Q: What surface does this nanobody cover on its target, the DUF2283 domain-containing protein from Gimesia?

The target sequence is: MTNKKFHLQQHPGAAYLKLPDYPEKLAPGEIAIAKSVDIHSLIEDYDGPRLCLDFDQAGRPIGIEIVYSGDEYD

The starting nanobody (VHH) is: QVQLVESGGGLVQAGGSLRLSCAASRSFSDLRSIGWYRQAPGKQRELVADILIGGYTEYADSVKGRFTIARDNAKNTAYLQMNSLKPEDTAVYYCNALWLDSDVGNLWGQGTQVTVSS

Backbone model:
Amino acid sequence: MTNKKFHLQQHPGAAYLKLPDYPEKLAPGEIAIAKSVDIHSLIEDYDGPRLCLDFDQAGRPIGIEIVYSGDEYD
Amino acid sequence: QVQLVESGGGLVQAGGSLRLSCAASRSFSDLRSIGWYRQAPGKQRELVADILIGGYTEYADSVKGRFTIARDNAKNTAYLQMNSLKPEDTAVYYCNALWLDSDVGNLWGQGTQVTVSS
């Protein structure tokens, strides 16, 4: 049975949420993450973990990384 | 401009090990991801391993348990430890990195040859 699913992978200080469009196999010459946006930077006075939204080459959102132990604060 | 410099390739006998390095001329402070792709003669380029800023890793099924990706943010360098090498691992290995700064974006190294003899 194959379905588009959410997959959460956790490790110390961070987690990655694969969205249903996350590719199970890349087409030849493709990269998984073609673009990313720090969505936390869109929020004034944000004091939470870093939130990175990843996109494929077609512009579809494919994953979110939540990072508590990153050194991404200005 | 930002450059990725790969090293550590070479000729090795089956069952051996190599460690590839990818050193960036830009700080990893705003790096989103860095990883390795490979292209064997007559084949298309495939993902080998990728590591994200938060530590999430992705591996091709064919290398799981044998290859390990890591990075050293202080040195702006990523490493691919390749153990239990097989002739089918023979390929040009390309470093690929994505920075959050859109003016930098996604970059490729020029590749390093890995040849595994039987």

A: It covers several beta strands and their neighbouring loops, a surface that mixes hydrophobic side chains with charged ones. All structures and binding outcomes here are computed predictions, with no experiment behind them. Residues are numbered sequentially along each chain, not by an antibody scheme, and every mutation is in the binder.

Q: What happens when Arg32Tyr in CDR1, Leu52Asp and Ile53Asp in CDR2, and Leu98Phe in CDR3 come together?

A: This variant is expected to be a far weaker binder than the starting design, and it has no reliable bound pose. Originally, binder Arg32 forms salt bridges with target Asp54 and Glu65, while Leu52 rests against target Tyr16, Ile33 and Glu65. Binder Ile53 grazes target Arg50 and Glu65, and Leu98 lies along target Ile33 to Lys35. Removing a positive charge while adding acids near target Glu65 is plausibly harmful, but the mutations cannot be judged separately here.

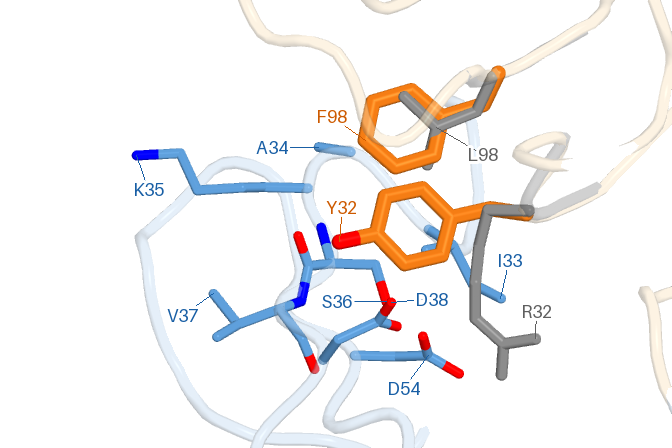
Arg32Tyr and Leu98Phe are laid onto the earlier pose near target Ile33, Ser36 and Asp54, with old side chains gray, new ones orange and target residues blue. Dashes in these pictures mark polar contacts in a single prediction; the discussion ignores those that don't recur across predictions.

Q: What about Asn106Met in CDR3?

A: Predicted binding is about the same, so the starting design stays. Asparagine only brushes target Ile31 and Ile33, whereas methionine settles against target Ile31 and Ala34. A nonpolar side chain suits that patch, but the added contact brings no clear benefit.

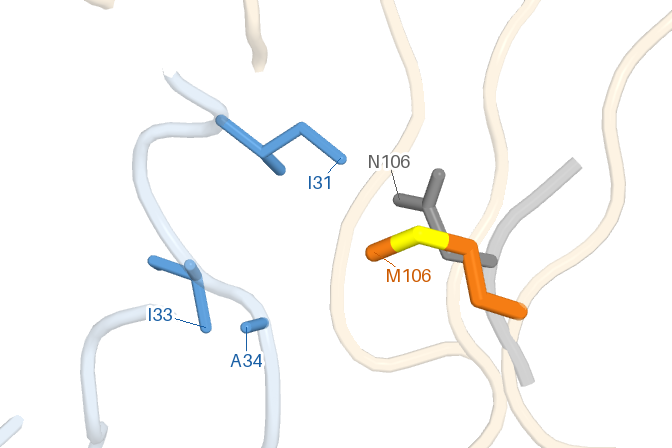
Asn106Met is shown beside target Ile31, Ile33 and Ala34.

Q: And Leu100Tyr, in the same loop?

A: It is expected to be a comparable binder and is not kept. Both side chains lean on target Ser36 and Asp38, and tyrosine adds a hydrogen bond to that aspartate. The new bond may merely repay the cost of taking polar groups out of water.

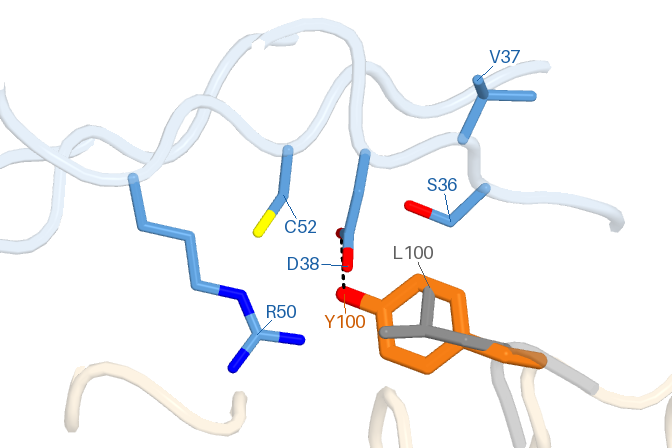
Leu100Tyr appears with target Ser36, Asp38, Arg50 and Cys52.

Q: How does the combination of Arg32Asn, Leu52Ala, Tyr56Glu and Asn106Asp fare?

A: A much weaker binder is expected, with no dependable placement on the target. The variant removes the charge of binder Arg32, trims the hydrophobic Leu52 and puts an acid near target Ile31 and Ile33. It also replaces Tyr56 in CDR2, which lies against target Gln9, Tyr16 and Lys18. Any of these could contribute.

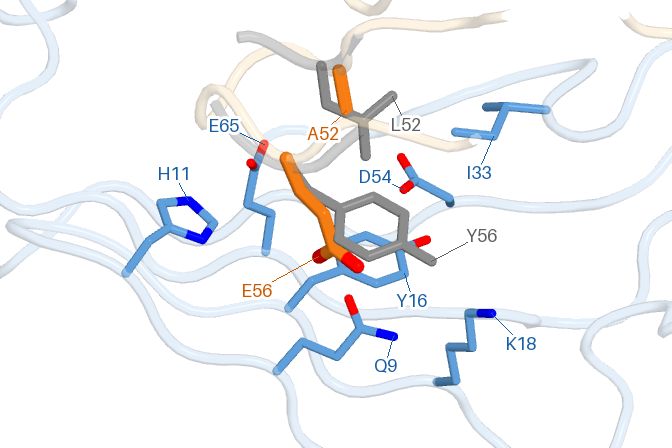
Tyr56Glu and Leu52Ala are overlaid on the earlier pose near target Tyr16, Lys18, Ile33 and Glu65.

Q: What does Arg32Glu do alone?

A: That mutation is enough to make the expected binding far weaker. Arginine hydrogen-bonds to target Ser36, touches target Cys52 and pairs with target Asp54 and Glu65. With glutamate, no convincing complex emerges, probably because a negative charge would face those same acids.

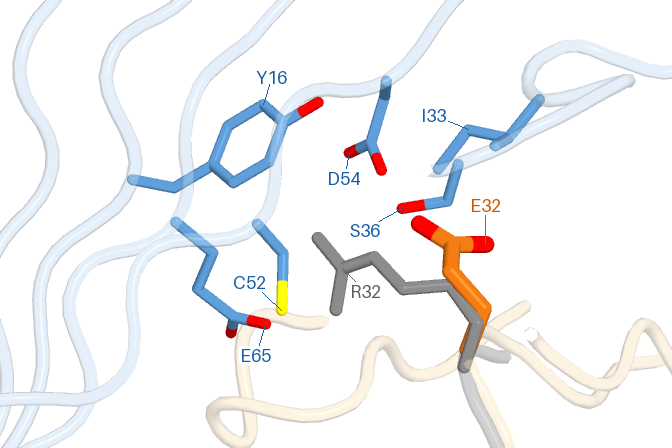
Arg32Glu is placed on the earlier pose among target Ser36, Cys52, Asp54 and Glu65.

Q: And Tyr56Glu alone?

A: This too is expected to be a far weaker binder, and its pose is uncertain. Tyrosine covers target Gln9, Tyr16 and Lys18 and hydrogen-bonds to the lysine, while its backbone bonds to target His11. Glutamate could in principle pair with the lysine, so the result suggests that the ring's broad surface is worth more here than a complementary charge.

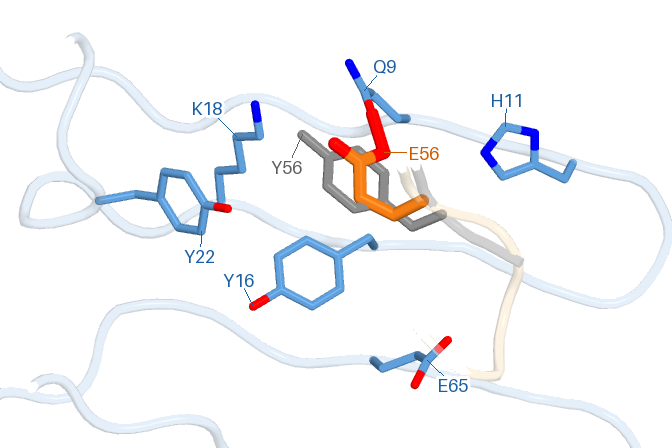
Tyr56Glu is shown with target Gln9, His11, Tyr16 and Lys18.

Q: What comes of Ile53Ala in CDR2?

A: The variant is expected to be a stronger binder and becomes the best design so far. Isoleucine only skims target Arg50 and Glu65, and alanine keeps just a light touch on the glutamate. The contacts do not explain the gain, though a side chain branched close to the backbone may sit awkwardly in this loop.

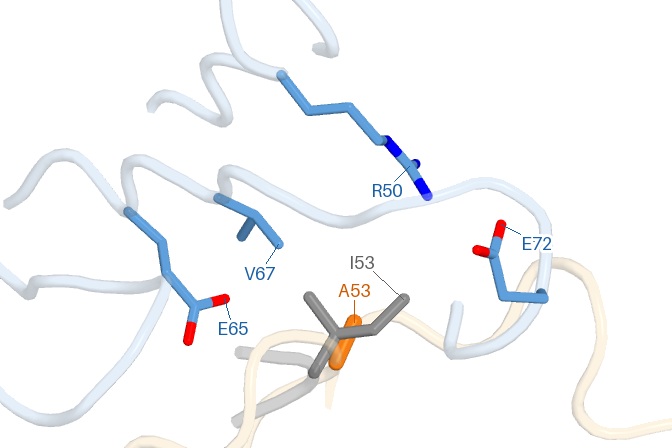
Ile53Ala appears near target Arg50, Glu65 and Val67.

Q: On that design, what about Ala53Phe and Tyr56Phe in CDR2, with Leu100Tyr and Asp101Asn in CDR3?

A: Together they are expected to give a far stronger binder, and all four are carried forward. The pose shifts. Where alanine hardly reached the target, binder Phe53 now presses against target Tyr16, Glu65 and Val67. Binder Phe56 lacks the hydroxyl that bonded to target Lys18 and lies against target Gln9, His11, Ala14 and Ala15.

In CDR3, Leu100 touched target Ser36 and Asp38, whereas Tyr100 spans target Ser36, Arg50, Cys52 and Glu65, hydrogen-bonding to the glutamate. Binder Asp101 had no lasting contact, but Asn101 pairs backbone to backbone with target Ser36 and bonds to the backbone and side chain of target Asp38. An amide can donate hydrogen bonds that a carboxylate cannot.

The framework moves too: binder Tyr37 trades a hydrogen bond to target Ala32 for contact with target Gly29, and binder Leu47 gains a backbone bond to target Pro28. No single mutation can take the credit, and Leu100Tyr alone was neutral in the starting design.

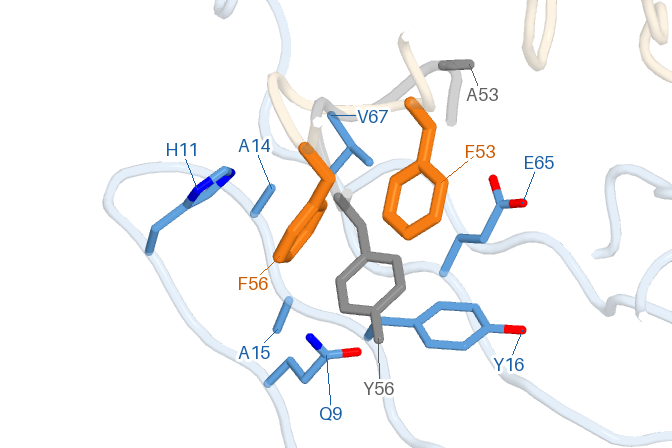
Tyr56Phe and Ala53Phe are shown with target His11, Ala14, Tyr16, Glu65 and Val67.

Q: What does Asn101Ser do from there?

A: Expected binding is far weaker than for the best design so far. Serine keeps the backbone bond to target Ser36 but loses the hydrogen bonds to target Asp38, perhaps because it is too short. Binder Glu46 and Leu47 also lose their links to target Pro28.

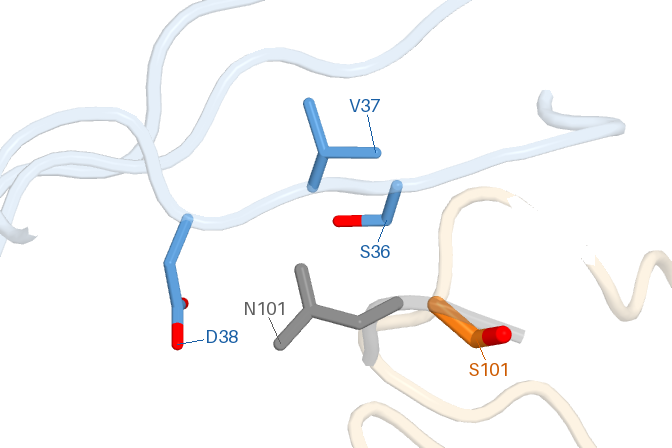
Asn101Ser sits beside target Ser36, Val37 and Asp38.

Q: How about Arg32Tyr, Ile51Pro, Leu52Tyr and Tyr100Phe together?

A: The prediction is a much weaker binder with no settled pose. Binder position 32 gives up the charge that pairs with target Asp54 and Glu65, and position 100 loses the hydroxyl that bonds to that glutamate. Binder Ile51 and Leu52 have no persistent target contacts, though proline or a bulky ring could distort CDR2. The individual effects remain unresolved.

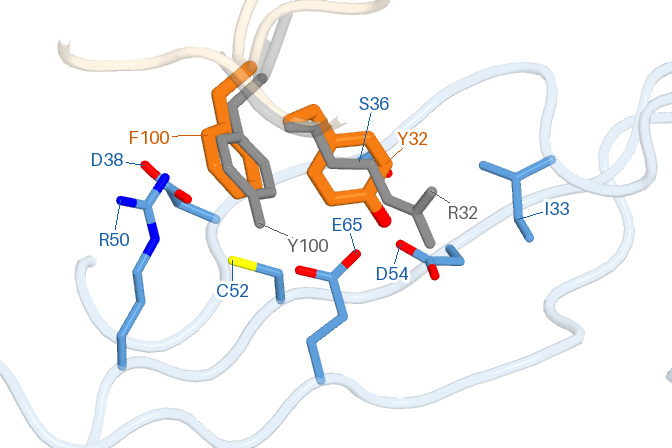
Tyr100Phe and Arg32Tyr are superposed on the earlier pose near target Ser36, Arg50, Asp54 and Glu65.

Q: What is the effect of Leu52Ile?

A: A stronger binder is expected, making this the best design so far. Neither leucine nor isoleucine holds a steady contact with the target in this pose, but nearby binder Phe56 gains one with target Pro12. The benefit may therefore be indirect, through the shape of CDR2.

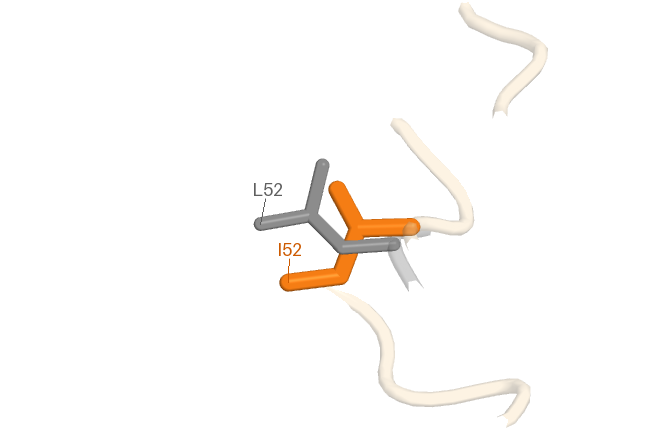
Leu52Ile is shown with no target residue close enough to draw.

Q: With that in place, what about Asn101Arg?

A: It is expected to be a far weaker binder. Arginine retains the backbone bond to target Ser36 and replaces asparagine's hydrogen bonds to target Asp38 with a salt bridge. Meanwhile, binder Asp103 loses its salt bridge to target Lys35, and binder Leu98 leaves target Ala34. Charge pairing apparently cannot replace the compact amide's fit.

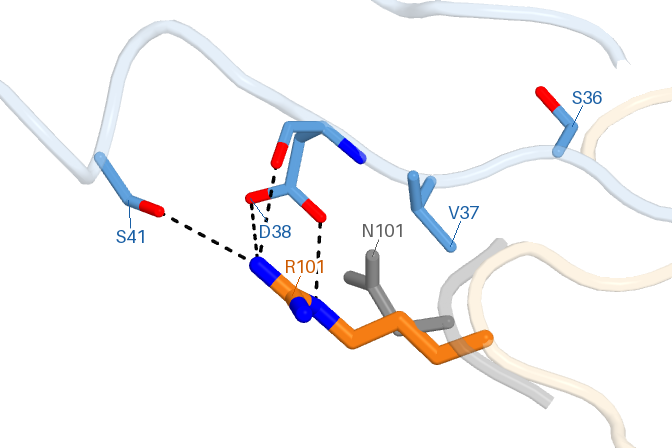
Asn101Arg appears with target Ser36, Val37, Asp38 and Ser41.

Q: And Asn101Leu?

A: Again, predicted binding is far weaker. Leucine keeps the backbone bond to target Ser36 and rests on target Val37 and Asp38, but its side chain cannot hydrogen-bond. Contacts with target Pro12 and Ala34 disappear elsewhere. Since leucine is close to asparagine in size, filling the space seems insufficient.

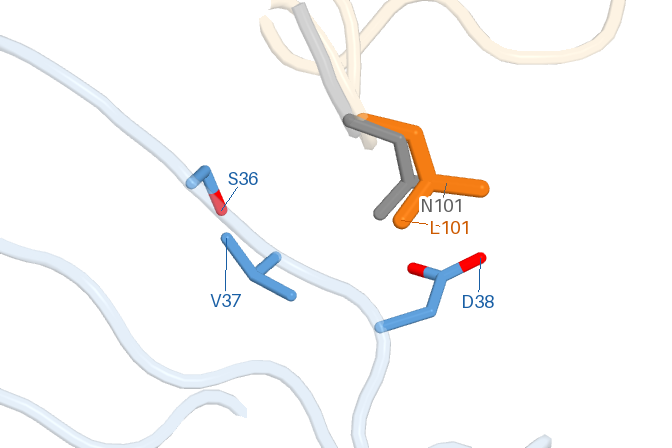
Asn101Leu lies alongside target Ser36, Val37 and Asp38.

Q: How does Arg32Lys fare?

A: Lysine is expected to make a much weaker binder. Like arginine, it touches target Ser36 and forms salt bridges with target Asp54 and Glu65, and it adds contact with target Ile33, so the local contacts do not explain the drop. Others rearrange: binder Leu47 loses its backbone bond to target Pro28, and binder Phe53 leaves target Tyr16. Arginine's flat, branched tip may hold a geometry that lysine cannot.

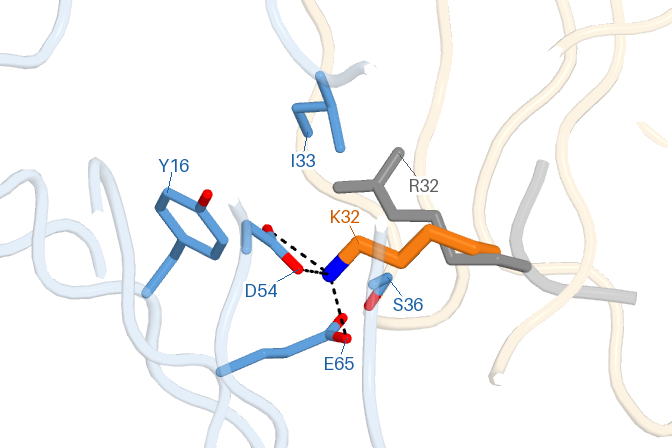
Arg32Lys is shown among target Ile33, Ser36, Asp54 and Glu65.

Q: What about Asp103Tyr in CDR3?

A: The variant is expected to be a far weaker binder and cannot be placed with confidence. Aspartate forms a salt bridge with target Lys35, which neutral tyrosine cannot do. Losing that link, or having to accommodate the ring, may unsettle the loop.

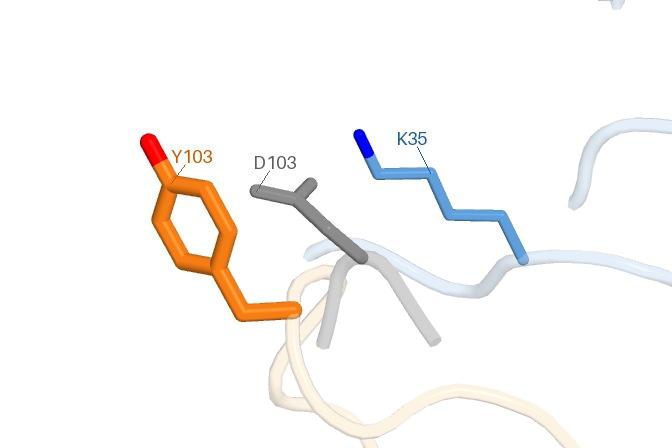
Asp103Tyr is laid onto the earlier pose beside target Lys35.

Q: And Ser102Asp, next door?

A: Expected binding is essentially unchanged, so serine stays. Both residues only graze target Lys35, and the added negative charge produces no salt bridge with it.

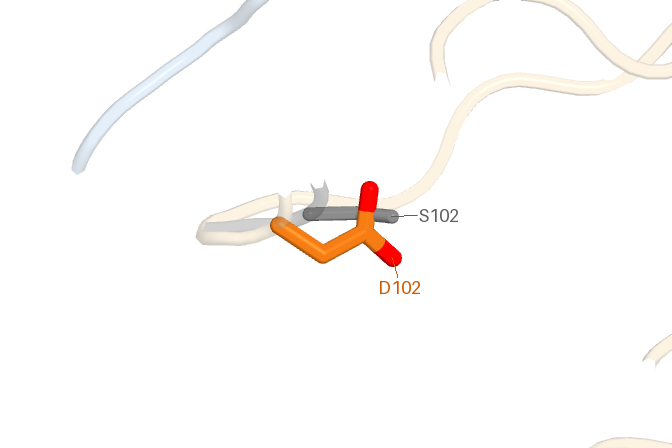
Ser102Asp is shown without target residues, none being near enough to draw.

Q: What happens with Asn101Asp?

A: This reversal is expected to give a far weaker binder, with no trustworthy pose. It replaces an amide that hydrogen-bonds to target Asp38 with a similarly shaped acid that would probably repel it. The starting design accommodates aspartate, but there it makes no lasting contact. The result supports an important role for binder Asn101 in the shifted pose.

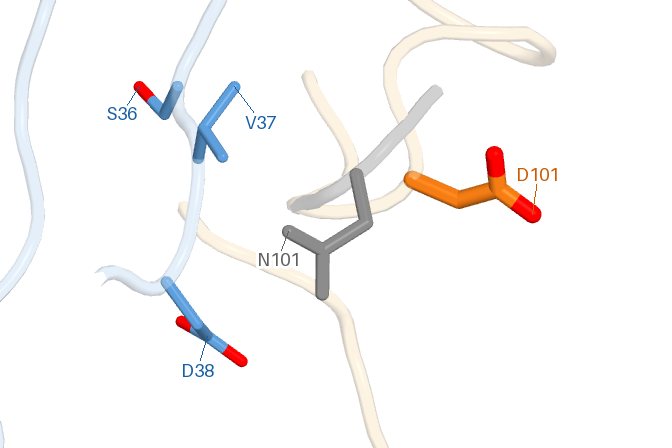
Asn101Asp is overlaid on the earlier pose next to target Ser36, Val37 and Asp38.

Q: How about Asn101Met?

A: A weaker binder is expected, though the loss is smaller than with the other replacements for asparagine. Methionine keeps the backbone bond to target Ser36 and lies against target Val37 and Asp38, without the amide's hydrogen bonds. Those contacts match leucine's, but the rest of the interface holds, perhaps because methionine is more flexible.

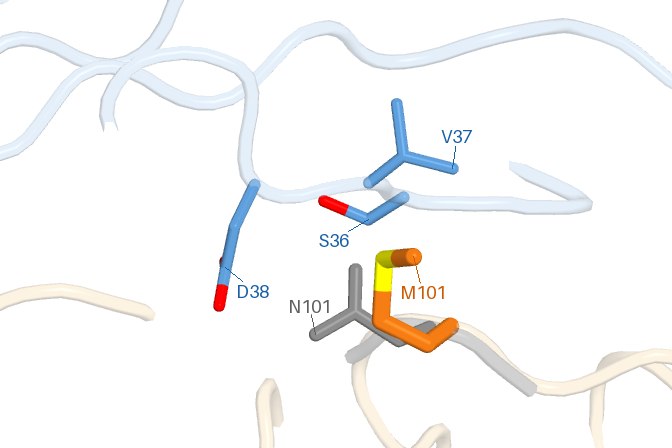
Asn101Met appears beside target Ser36, Val37 and Asp38.

Q: What does Ser102Gln do?

A: It is expected to be a far weaker binder, lacking a well-defined pose. Serine has only a glancing contact with target Lys35, and aspartate is tolerated in its place, so the contacts offer no explanation.

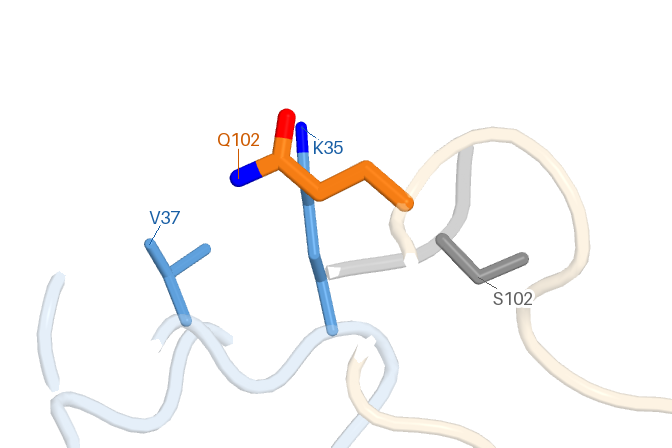
Ser102Gln is placed on the earlier pose near target Lys35 and Val37.

Q: Which design comes out best overall?

A: It is the one carrying Leu52Ile, Ile53Phe, Tyr56Phe, Leu100Tyr and Asp101Asn relative to the start. It is expected to be a far stronger binder than the starting nanobody, and its interface is predicted with confidence.

Its sequence is: QVQLVESGGGLVQAGGSLRLSCAASRSFSDLRSIGWYRQAPGKQRELVADIIFGGFTEYADSVKGRFTIARDNAKNTAYLQMNSLKPEDTAVYYCNALWYNSDVGNLWGQGTQVTVSS

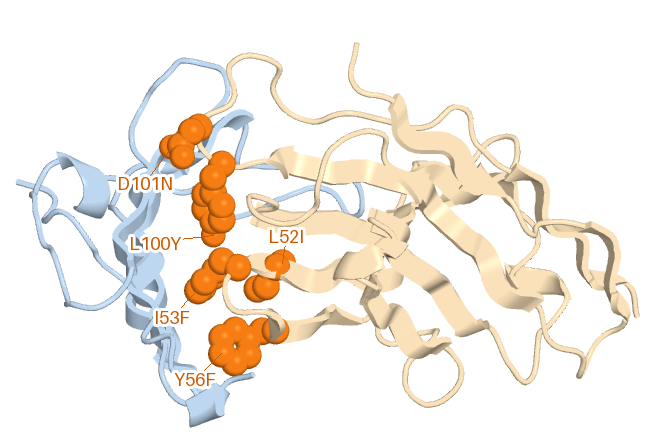
The whole final complex shows the target in pale blue and the binder in pale orange, with side chains that differ from the start as orange spheres.

Q: So what does this target want from a binder?

A: The predictions favor precisely matched polar groups. Binder Arg32 pairs with target Asp54 and Glu65, binder Asn101 hydrogen-bonds along the target strand at Ser36 and Asp38, and binder Asp103 meets target Lys35.

Around these, they favor a set of aromatic side chains, whose benefit appears only in combination with Asn101 and is not separated out. Binder Phe53 covers target Ala15, Tyr16, Glu65 and Val67; Phe56 covers target His11, Pro12 and Ala14; and Tyr100 reaches across target Cys52 to bond with Glu65. Binder Leu98, Tyr37 and Trp108 cover the patch around target Ile31 and Ile33, while the framework backbone bonds to target Pro28 and Gly29. Isoleucine is preferred to leucine at binder position 52, apparently for indirect reasons.

The predictions argue against acids at binder positions 32, 56 and 101, tyrosine at 103 and glutamine at 102. They also discourage treating similar residues as interchangeable: matching the charge of binder Arg32, or the size of Asn101, is not enough to preserve predicted binding.